User: A tryptophan sits just ahead of the two closely spaced cysteines in my target, a thioredoxin domain protein from Bacteroidota. How does my nanobody meet the surface around it?

Target: MITEWKEAKELAEKENKQILIILTGSEWCAPCKKMDKKVIENPEFKKYAEENLIVFLIDLPGGGLVINSKVYQDYEKFKNKYESIALPSLILTENDGTKIRTLKGKMFRLENVMKQLEFE

Starting nanobody: QVQLVESGGGLAKPGGSLRLSCVATGTISSDSIMGWYRQAPGKDRELVAEIVRGRTPYYADSVKGRFTISRDDAKNAVYLQMSDLKSEDTAVYYCNILTIYRGPPGVILTNYWGQGTRVTVSS

This is the structural model for those sequences.
Amino acid sequence: MITEWKEAKELAEKENKQILIILTGSEWCAPCKKMDKKVIENPEFKKYAEENLIVFLIDLPGGGLVINSKVYQDYEKFKNKYESIALPSLILTENDGTKIRTLKGKMFRLENVMKQLEFE
Amino acid sequence: QVQLVESGGGLAKPGGSLRLSCVATGTISSDSIMGWYRQAPGKDRELVAEIVRGRTPYYADSVKGRFTISRDDAKNAVYLQMSDLKSEDTAVYYCNILTIYRGPPGVILTNYWGQGTRVTVSS
């Protein structure tokens, strides 16, 4: 997973892949932890992501969250840009960051996530 | 929603003291993060102090030992006691509260800012 946006875009263009933006709090956010176990760690998701996606990760820390920090500033910027409301959030974009969709429904349901990632 | 009102700014001499107050309207969770930021002319906004209930407050190195942050959850208030003021403390001071809602549709973080209160330290 990539934590620098510029690097994510460069790699997505090079590999001709879409970008999946993950807004999460893996150490403290209960629905985020459930998504990790049910979706992110699932072999079907991992295979699809390896073949088709560059994953850009914004993972807010559980303690010592400093609003001036880069990770929090990135979170606010991406949340606002892509109209995300709650953690966890999955956002699919073109390689240049153009929004395809912000995923809806329960992010801990594999079939719900995979349906929204697969391009028709 | 939540609105924040700062007060207590003004003019002080070097070595003097001021106490900033910030009162929030609306409901604020106990796990909310409260803080003070400041912005001097021509500079970026910087974190001064931050407090979470039940934890040791954070202070920027430039204010450590001189400033004290505190909160009063019954009044929805956060305070900044400023002592031994220096000219470099001159800035607009902003109250900030980050609220955390845990429920449907998930975990929501909401960042609230006050309008600012000016502090001027000059001889």

Advisor: The structures here are predictions, and every change in binding is computed from them, not measured. Numbering runs sequentially along each chain, without an antibody scheme.

In the binder's CDR3 loop, V107 lies against that tryptophan, target W28, along with C29 and P31, and makes a backbone-to-backbone hydrogen bond with target L87. Binder I108 covers target I85 and A86, and binder L109 meets target Y75. Nearby, binder I33 rests on target L65, binder Y37 on target I67, and binder L98 on target I67 and Y72. This is the initial working design.

User: What about binder mutations I33->L and G106->R? I33, in CDR1, touches target L65, while G106, in CDR3, grazes target A86 and L87.

Advisor: This design is a far poorer predicted binder. It has no reliable placement on the target, so contacts cannot explain the result. Arginine may be hard to fit where glycine sits.

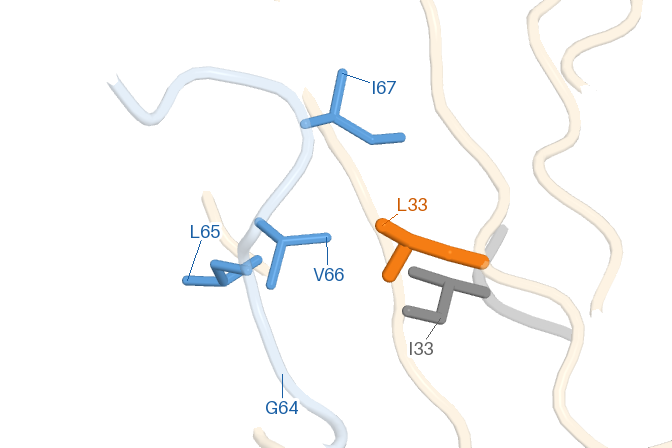
Binder I33->L near target G64, L65, V66 and I67, with the old side chain gray, the new one orange and target residues blue. Throughout, dashed lines are the polar contacts of just the one model drawn; the description keeps to bonds found in a majority of the models.

User: And P105->Y with L109->F, both in CDR3? The proline brushes target A86, and the leucine leans on target Y75.

Advisor: The calculation strongly disfavors the pair and leaves the pose uncertain. Either aromatic ring could crowd the loop, but their effects cannot be separated.

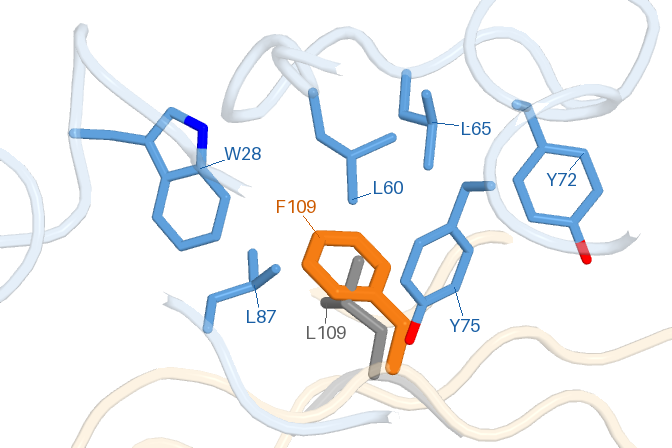
Binder L109->F amid target W28, L60, L65, Y72, Y75 and L87.

User: How about I33->F, V107->E and L109->I? On the target, the original residues meet L65, the W28/C29/P31 patch and Y75, respectively.

Advisor: Together they are computed to be highly unfavorable, and no dependable pose emerges. Burying a glutamate against that nonpolar patch is one plausible cost.

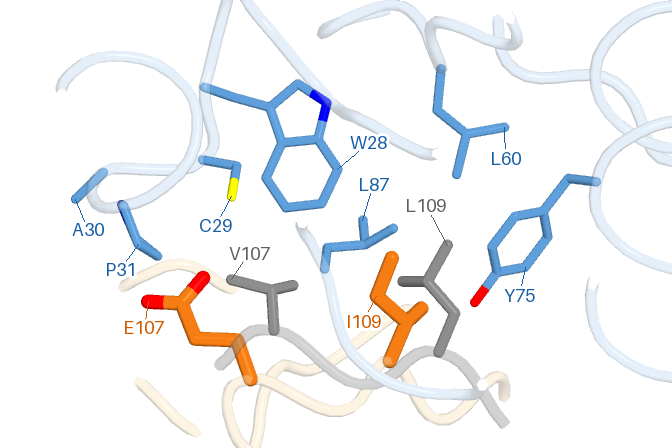
Binder V107->E and L109->I near target W28, C29, P31, Y75 and L87.

User: What do E50->L and L98->G do? E50, in CDR2, skims target L65, V66 and I67, and L98, in CDR3, sits against target I67 and Y72.

Advisor: They make a much poorer predicted binder, with no trustworthy pose. Glycine removes a hydrophobic side chain altogether, which may leave a gap beside target I67.

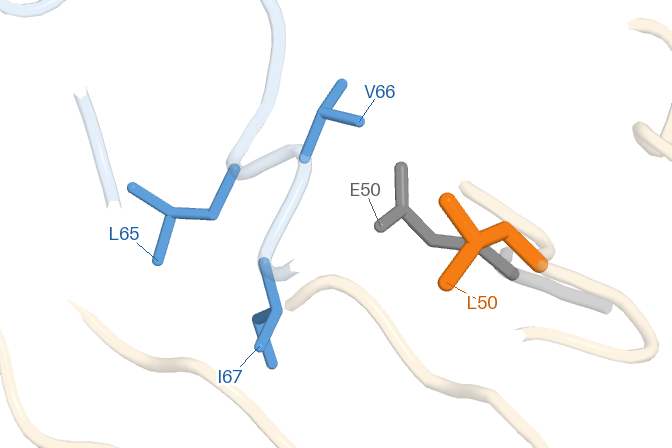
Binder E50->L beside target L65, V66 and I67.

User: Still on the starting sequence, consider I33->V and I100->R. I33 touches target L65, and I100, in CDR3, only just reaches target W28.

Advisor: This pair is favored by the calculation and enters the working design. Binder R100 lies against target W28 and hydrogen-bonds to the backbone of target G62, while binder V33 meets target V66 and I67. Binder E50 gains a hydrogen bond to the target V66 backbone and binder R55 reaches target G62 and G63, though binder I108 loosens from target I85 and A86. Arginine plausibly suits this spot because it can cover an aromatic ring while donating a hydrogen bond, but the valine may contribute too.

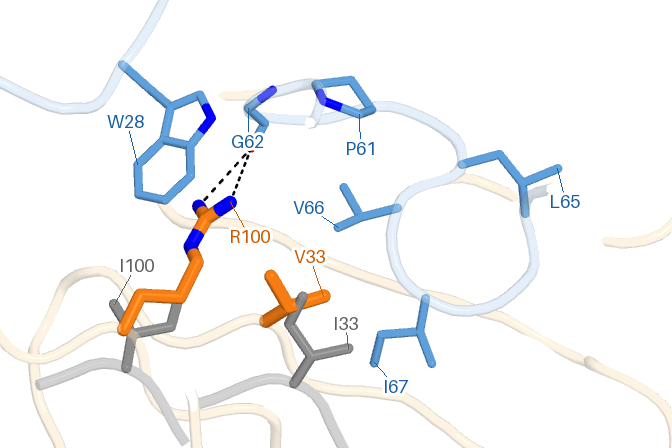
Binder I100->R and I33->V with target W28, G62, L65, V66 and I67.

User: From there, what about L98->R and R102->Q? L98 contacts target I67 and Y72, and R102, also in CDR3, grazes target A30 and P31.

Advisor: The combination is computed to be very unfavorable. Binder R98 keeps target I67 but loses Y72, and binder Q102 brushes only target P31. Binder V33 and L47 also lose contacts, although binder R100 gains target G63 and binder I108 regains target A86. A charge at binder position 98 may be unwelcome among such hydrophobic neighbors.

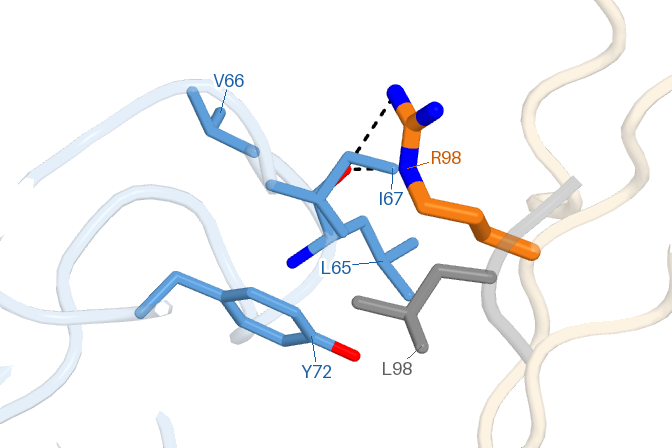
Binder L98->R facing target L65, V66, I67 and Y72.

User: Suppose those two residues, with the same initial contacts, change by L98->G and R102->S instead.

Advisor: That is a far poorer predicted binder, and its position is unresolved. Both designs with binder G98 fare this way, suggesting that a side chain matters there, though neither isolates the mutation.

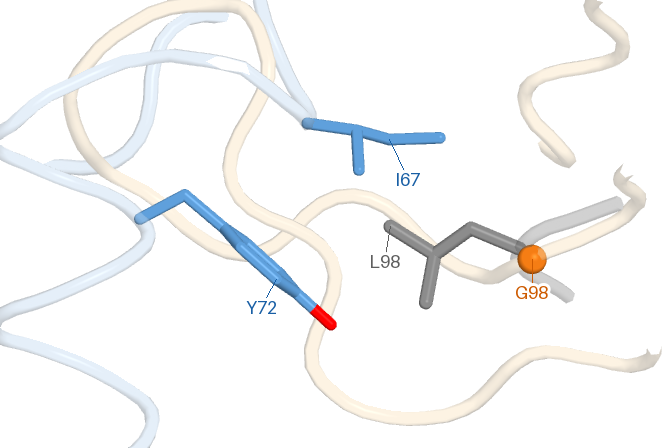
Binder L98->G, laid onto the earlier design's pose, near target I67 and Y72.

User: What of T56->G, I108->V and L109->F? T56, in CDR2, has no consistent partner, I108 skims target I85 and A86, and L109 now meets target Y75 and L87.

Advisor: The calculation heavily disfavors this design and gives no reliable interface to interpret. Phenylalanine may be too bulky at binder position 109, but it again comes with other changes.

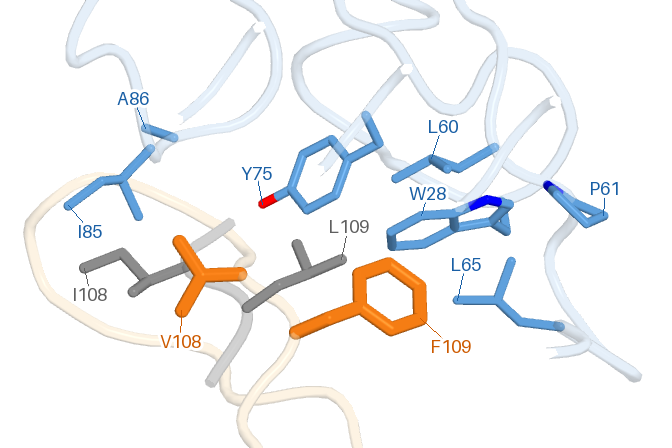
Binder L109->F and I108->V near target W28, L60, Y75, I85 and A86.

User: And E50->N, L98->I and P105->E? E50 lies against target V66 and I67 and hydrogen-bonds to their backbone, L98 meets target I67 and Y72, and P105 rests on target A86.

Advisor: This is a better predicted binder and becomes the working design. Binder N50 hydrogen-bonds to the target L65 backbone, binder I98 fits against target L65 and I67, and binder E105 just brushes target A86 and L87. In the binder's framework, Y37 gains packing and a backbone hydrogen bond at target I67, and L47 moves from target N68 to V66. Binder V33 loses its contacts with target V66 and I67.

A neutral amide and a differently branched hydrophobe may let this target loop settle against the framework, though no single mutation can take the credit.

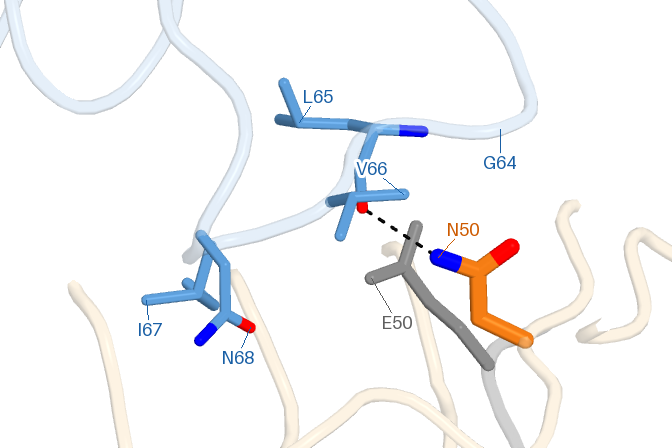
Binder E50->N alongside target G64, L65, V66, I67 and N68.

User: What happens with R100->Q and R102->Y? R100 covers target W28 and bonds to the target G62 backbone, while R102 now rests on target P31.

Advisor: They are computed to be strongly unfavorable. Binder Q100 keeps target W28 but loses the hydrogen bond, and binder Y102 leaves target P31, only grazing W28. Binder R55 also lets go of target G62. Glutamine may be too short to bridge the tryptophan and the glycine-rich loop.

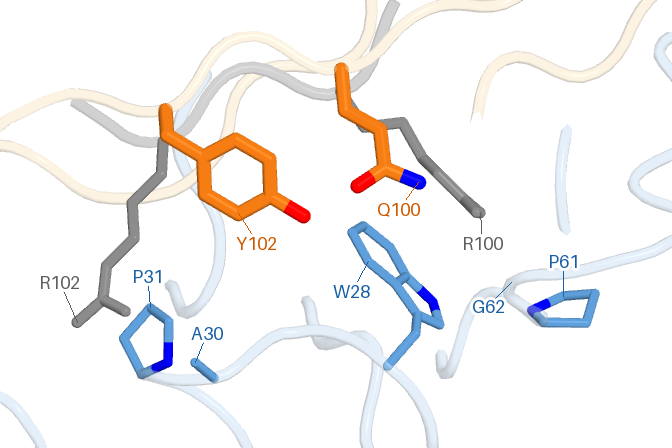
Binder R100->Q and R102->Y around target W28, A30, P31, P61 and G62.

User: Consider Y58->A, I98->T and L109->F. Y58, in CDR2, covers target G64 and V66; I98 meets target L65 and I67; and L109 touches target W28, Y75 and L87.

Advisor: The result is a much poorer predicted binder that cannot be placed with confidence. The first two mutations remove nonpolar surface facing the target loop, which could add to any crowding from phenylalanine.

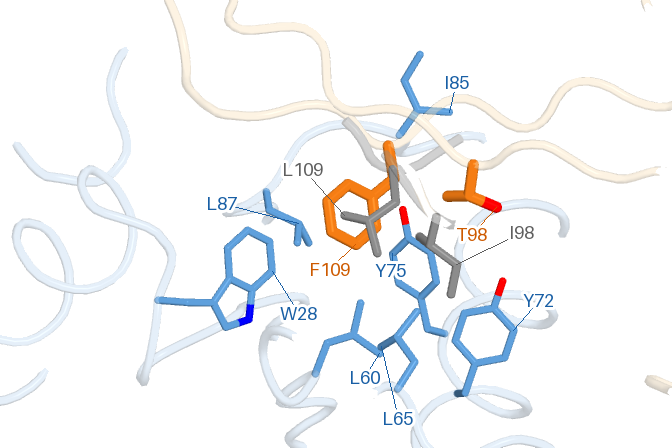
Binder L109->F and I98->T near target W28, L65, Y72, Y75 and L87.

User: How do N50->R, I108->E and L109->K fare? N50 bonds to the target L65 backbone, I108 rests on target A86, and L109 meets target W28, Y75 and L87.

Advisor: They are sharply disfavored by the calculation, with no credible pose. Bringing three charged side chains to largely nonpolar surfaces probably costs too much in lost hydration.

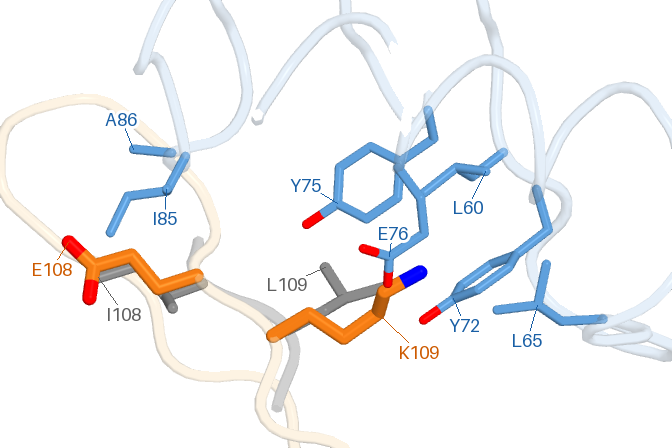
Binder L109->K and I108->E, laid onto the earlier design's pose, near target L60, Y75, E76, I85 and A86.

User: What about I98->L and R100->L? The isoleucine contacts target L65 and I67, and the arginine spans target W28 and G62.

Advisor: This pair is computed to be very unfavorable. Binder L98 only skims target L65, binder L100 keeps target W28 without the hydrogen bond, and binder R55 loses target G62. As with glutamine at binder position 100, covering the tryptophan seems insufficient, although the looser fit of L98 may matter too.

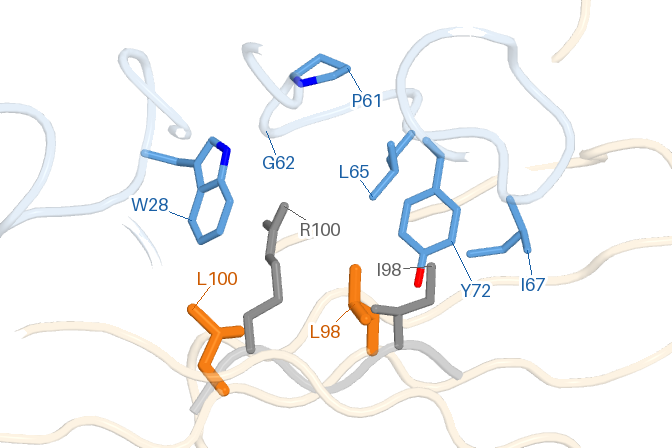
Binder I98->L and R100->L with target W28, G62, L65, I67 and Y72.

User: And G106->A with I108->V? G106 lightly touches target P31, A86 and L87, and I108 sits on target A86.

Advisor: The design is a far poorer predicted binder. Binder A106 keeps the same light contacts, while binder V108 merely grazes target I85 and A86. Binder Y58 loses target G64, but binder I98 gains target Y72, and contacts shuffle around target G62 and G63. These mixed changes do not explain so large a drop.

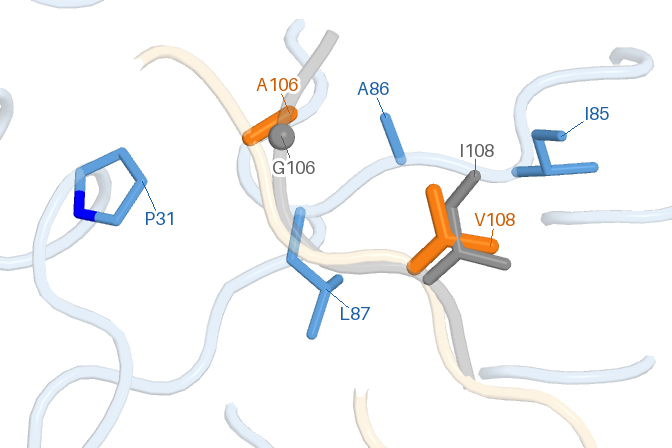
Binder G106->A and I108->V beside target P31, I85, A86 and L87.

User: What follows from I98->L, R102->E and G106->A? I98 meets target L65 and I67, R102 rests on target P31, and G106 brushes target P31, A86 and L87.

Advisor: The calculation strongly disfavors them. The pose shifts, leaving binder L98 on target Y72 and binder E102 grazing target W28, while binder A106 keeps the glycine's light contacts. Binder E105 gains a salt bridge to target K106 and contact with target F108. However, binder Y37 and N50 lose their hydrogen bonds to the target backbone, and binder L47 leaves target V66. The new contacts apparently cannot make up for releasing that loop.

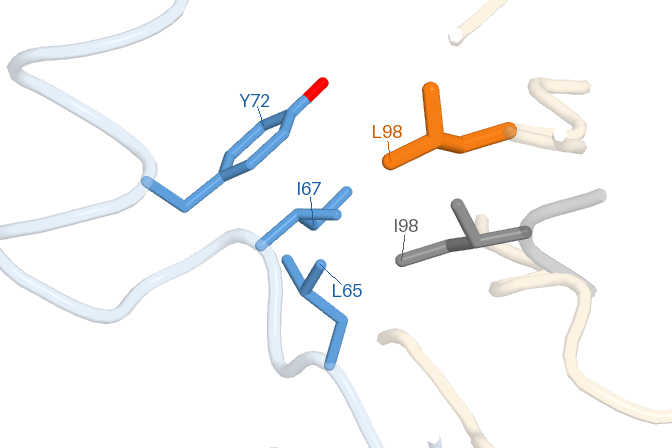
Binder I98->L near target L65, I67 and Y72.

User: How about D31->V, N50->S and I98->V? D31, in CDR1, skims target W28, N50 bonds to the target L65 backbone, and I98 contacts target L65 and I67.

Advisor: These are computed to be highly unfavorable. Binder V31 and S50 make no lasting contact, and binder V98 hardly reaches target L65 and I67. Binder R55, Y58 and L109 lose target G62, G64 and L87, respectively. Serine and valine are probably too short to hold the loop.

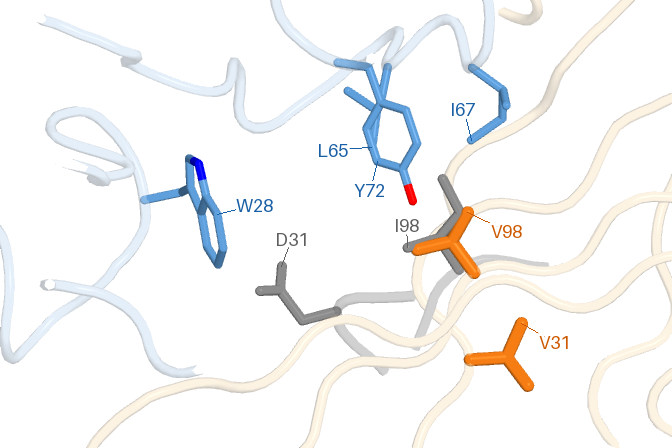
Binder I98->V and D31->V with target W28, L65, I67 and Y72.

User: What about T99->N and N111->R in CDR3? T99 has no consistent target partner, and N111 grazes target I67 and Y72.

Advisor: The pair is computed to be favorable and joins the working design. Binder R111 forms a salt bridge with target E76, on a helix, while binder N99 still has no regular partner. Arginine's reach and complementary charge are the likelier explanation, though an indirect effect of N99 remains possible.

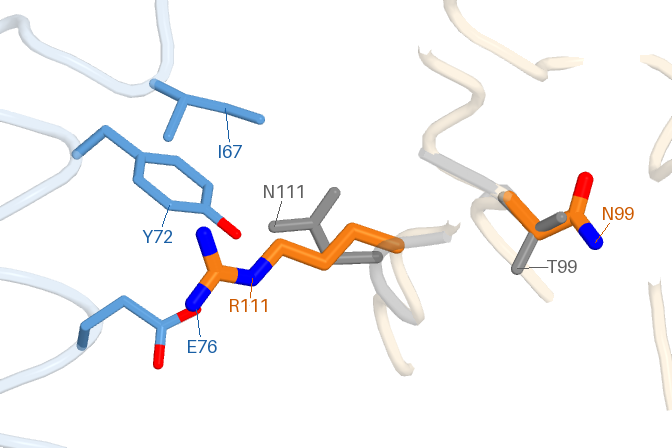
Binder N111->R and T99->N with target I67, Y72 and E76.

User: And I98->T with L109->I? I98 lies against target L65 and I67, and L109 against target Y75 and L87.

Advisor: This makes a much poorer predicted binder. Binder T98 only brushes target I67, whereas binder I109 keeps both partners and adds target W28. That points toward the smaller, polar threonine, without clearing the isoleucine.

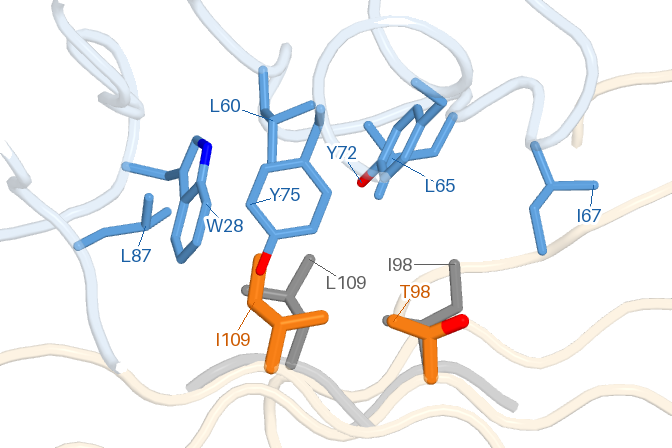
Binder L109->I and I98->T among target W28, L65, I67, Y72, Y75 and L87.

User: Which design is best overall, and what does this target want?

Advisor: The best is the working design carrying I33->V, E50->N, L98->I, T99->N, I100->R, P105->E and N111->R. It is a far better predicted binder than the start, with a confidently modelled interface.

Its sequence: QVQLVESGGGLAKPGGSLRLSCVATGTISSDSVMGWYRQAPGKDRELVANIVRGRTPYYADSVKGRFTISRDDAKNAVYLQMSDLKSEDTAVYYCNIINRYRGPEGVILTRYWGQGTRVTVSS

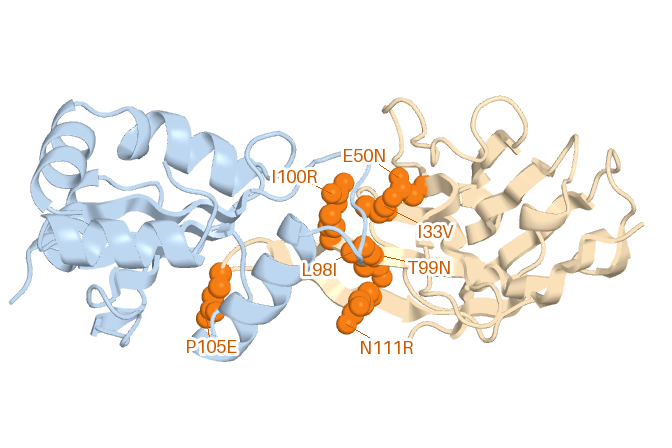
The final complex, with the target pale blue, the binder pale orange and side chains that differ from the start as orange spheres.

The predictions favor holding the target loop from G62 to I67 through both its side chains and its backbone. Binder I98, L47, Y58 and framework W113 supply aliphatic and aromatic packing, while binder Y37 and N50 hydrogen-bond to the backbone. Long, positive side chains suit three places: binder R100 bridges target W28 and G62, binder R55 bonds to the target E27 backbone, and binder R111 pairs with target E76. Binder V107, I108 and L109 form a nonpolar strip across target W28, C29, P31, Y75, A86 and L87, secured by the backbone hydrogen bond to L87.

Because the mutations come in groups, lessons about single positions are inferences. In the binder, the predictions favor keeping G106 and R102, and avoiding charges in the nonpolar strip, phenylalanine or isoleucine at 109, small or polar residues at 98, and replacements at 50 or 100 that give up hydrogen bonds to the target's backbone.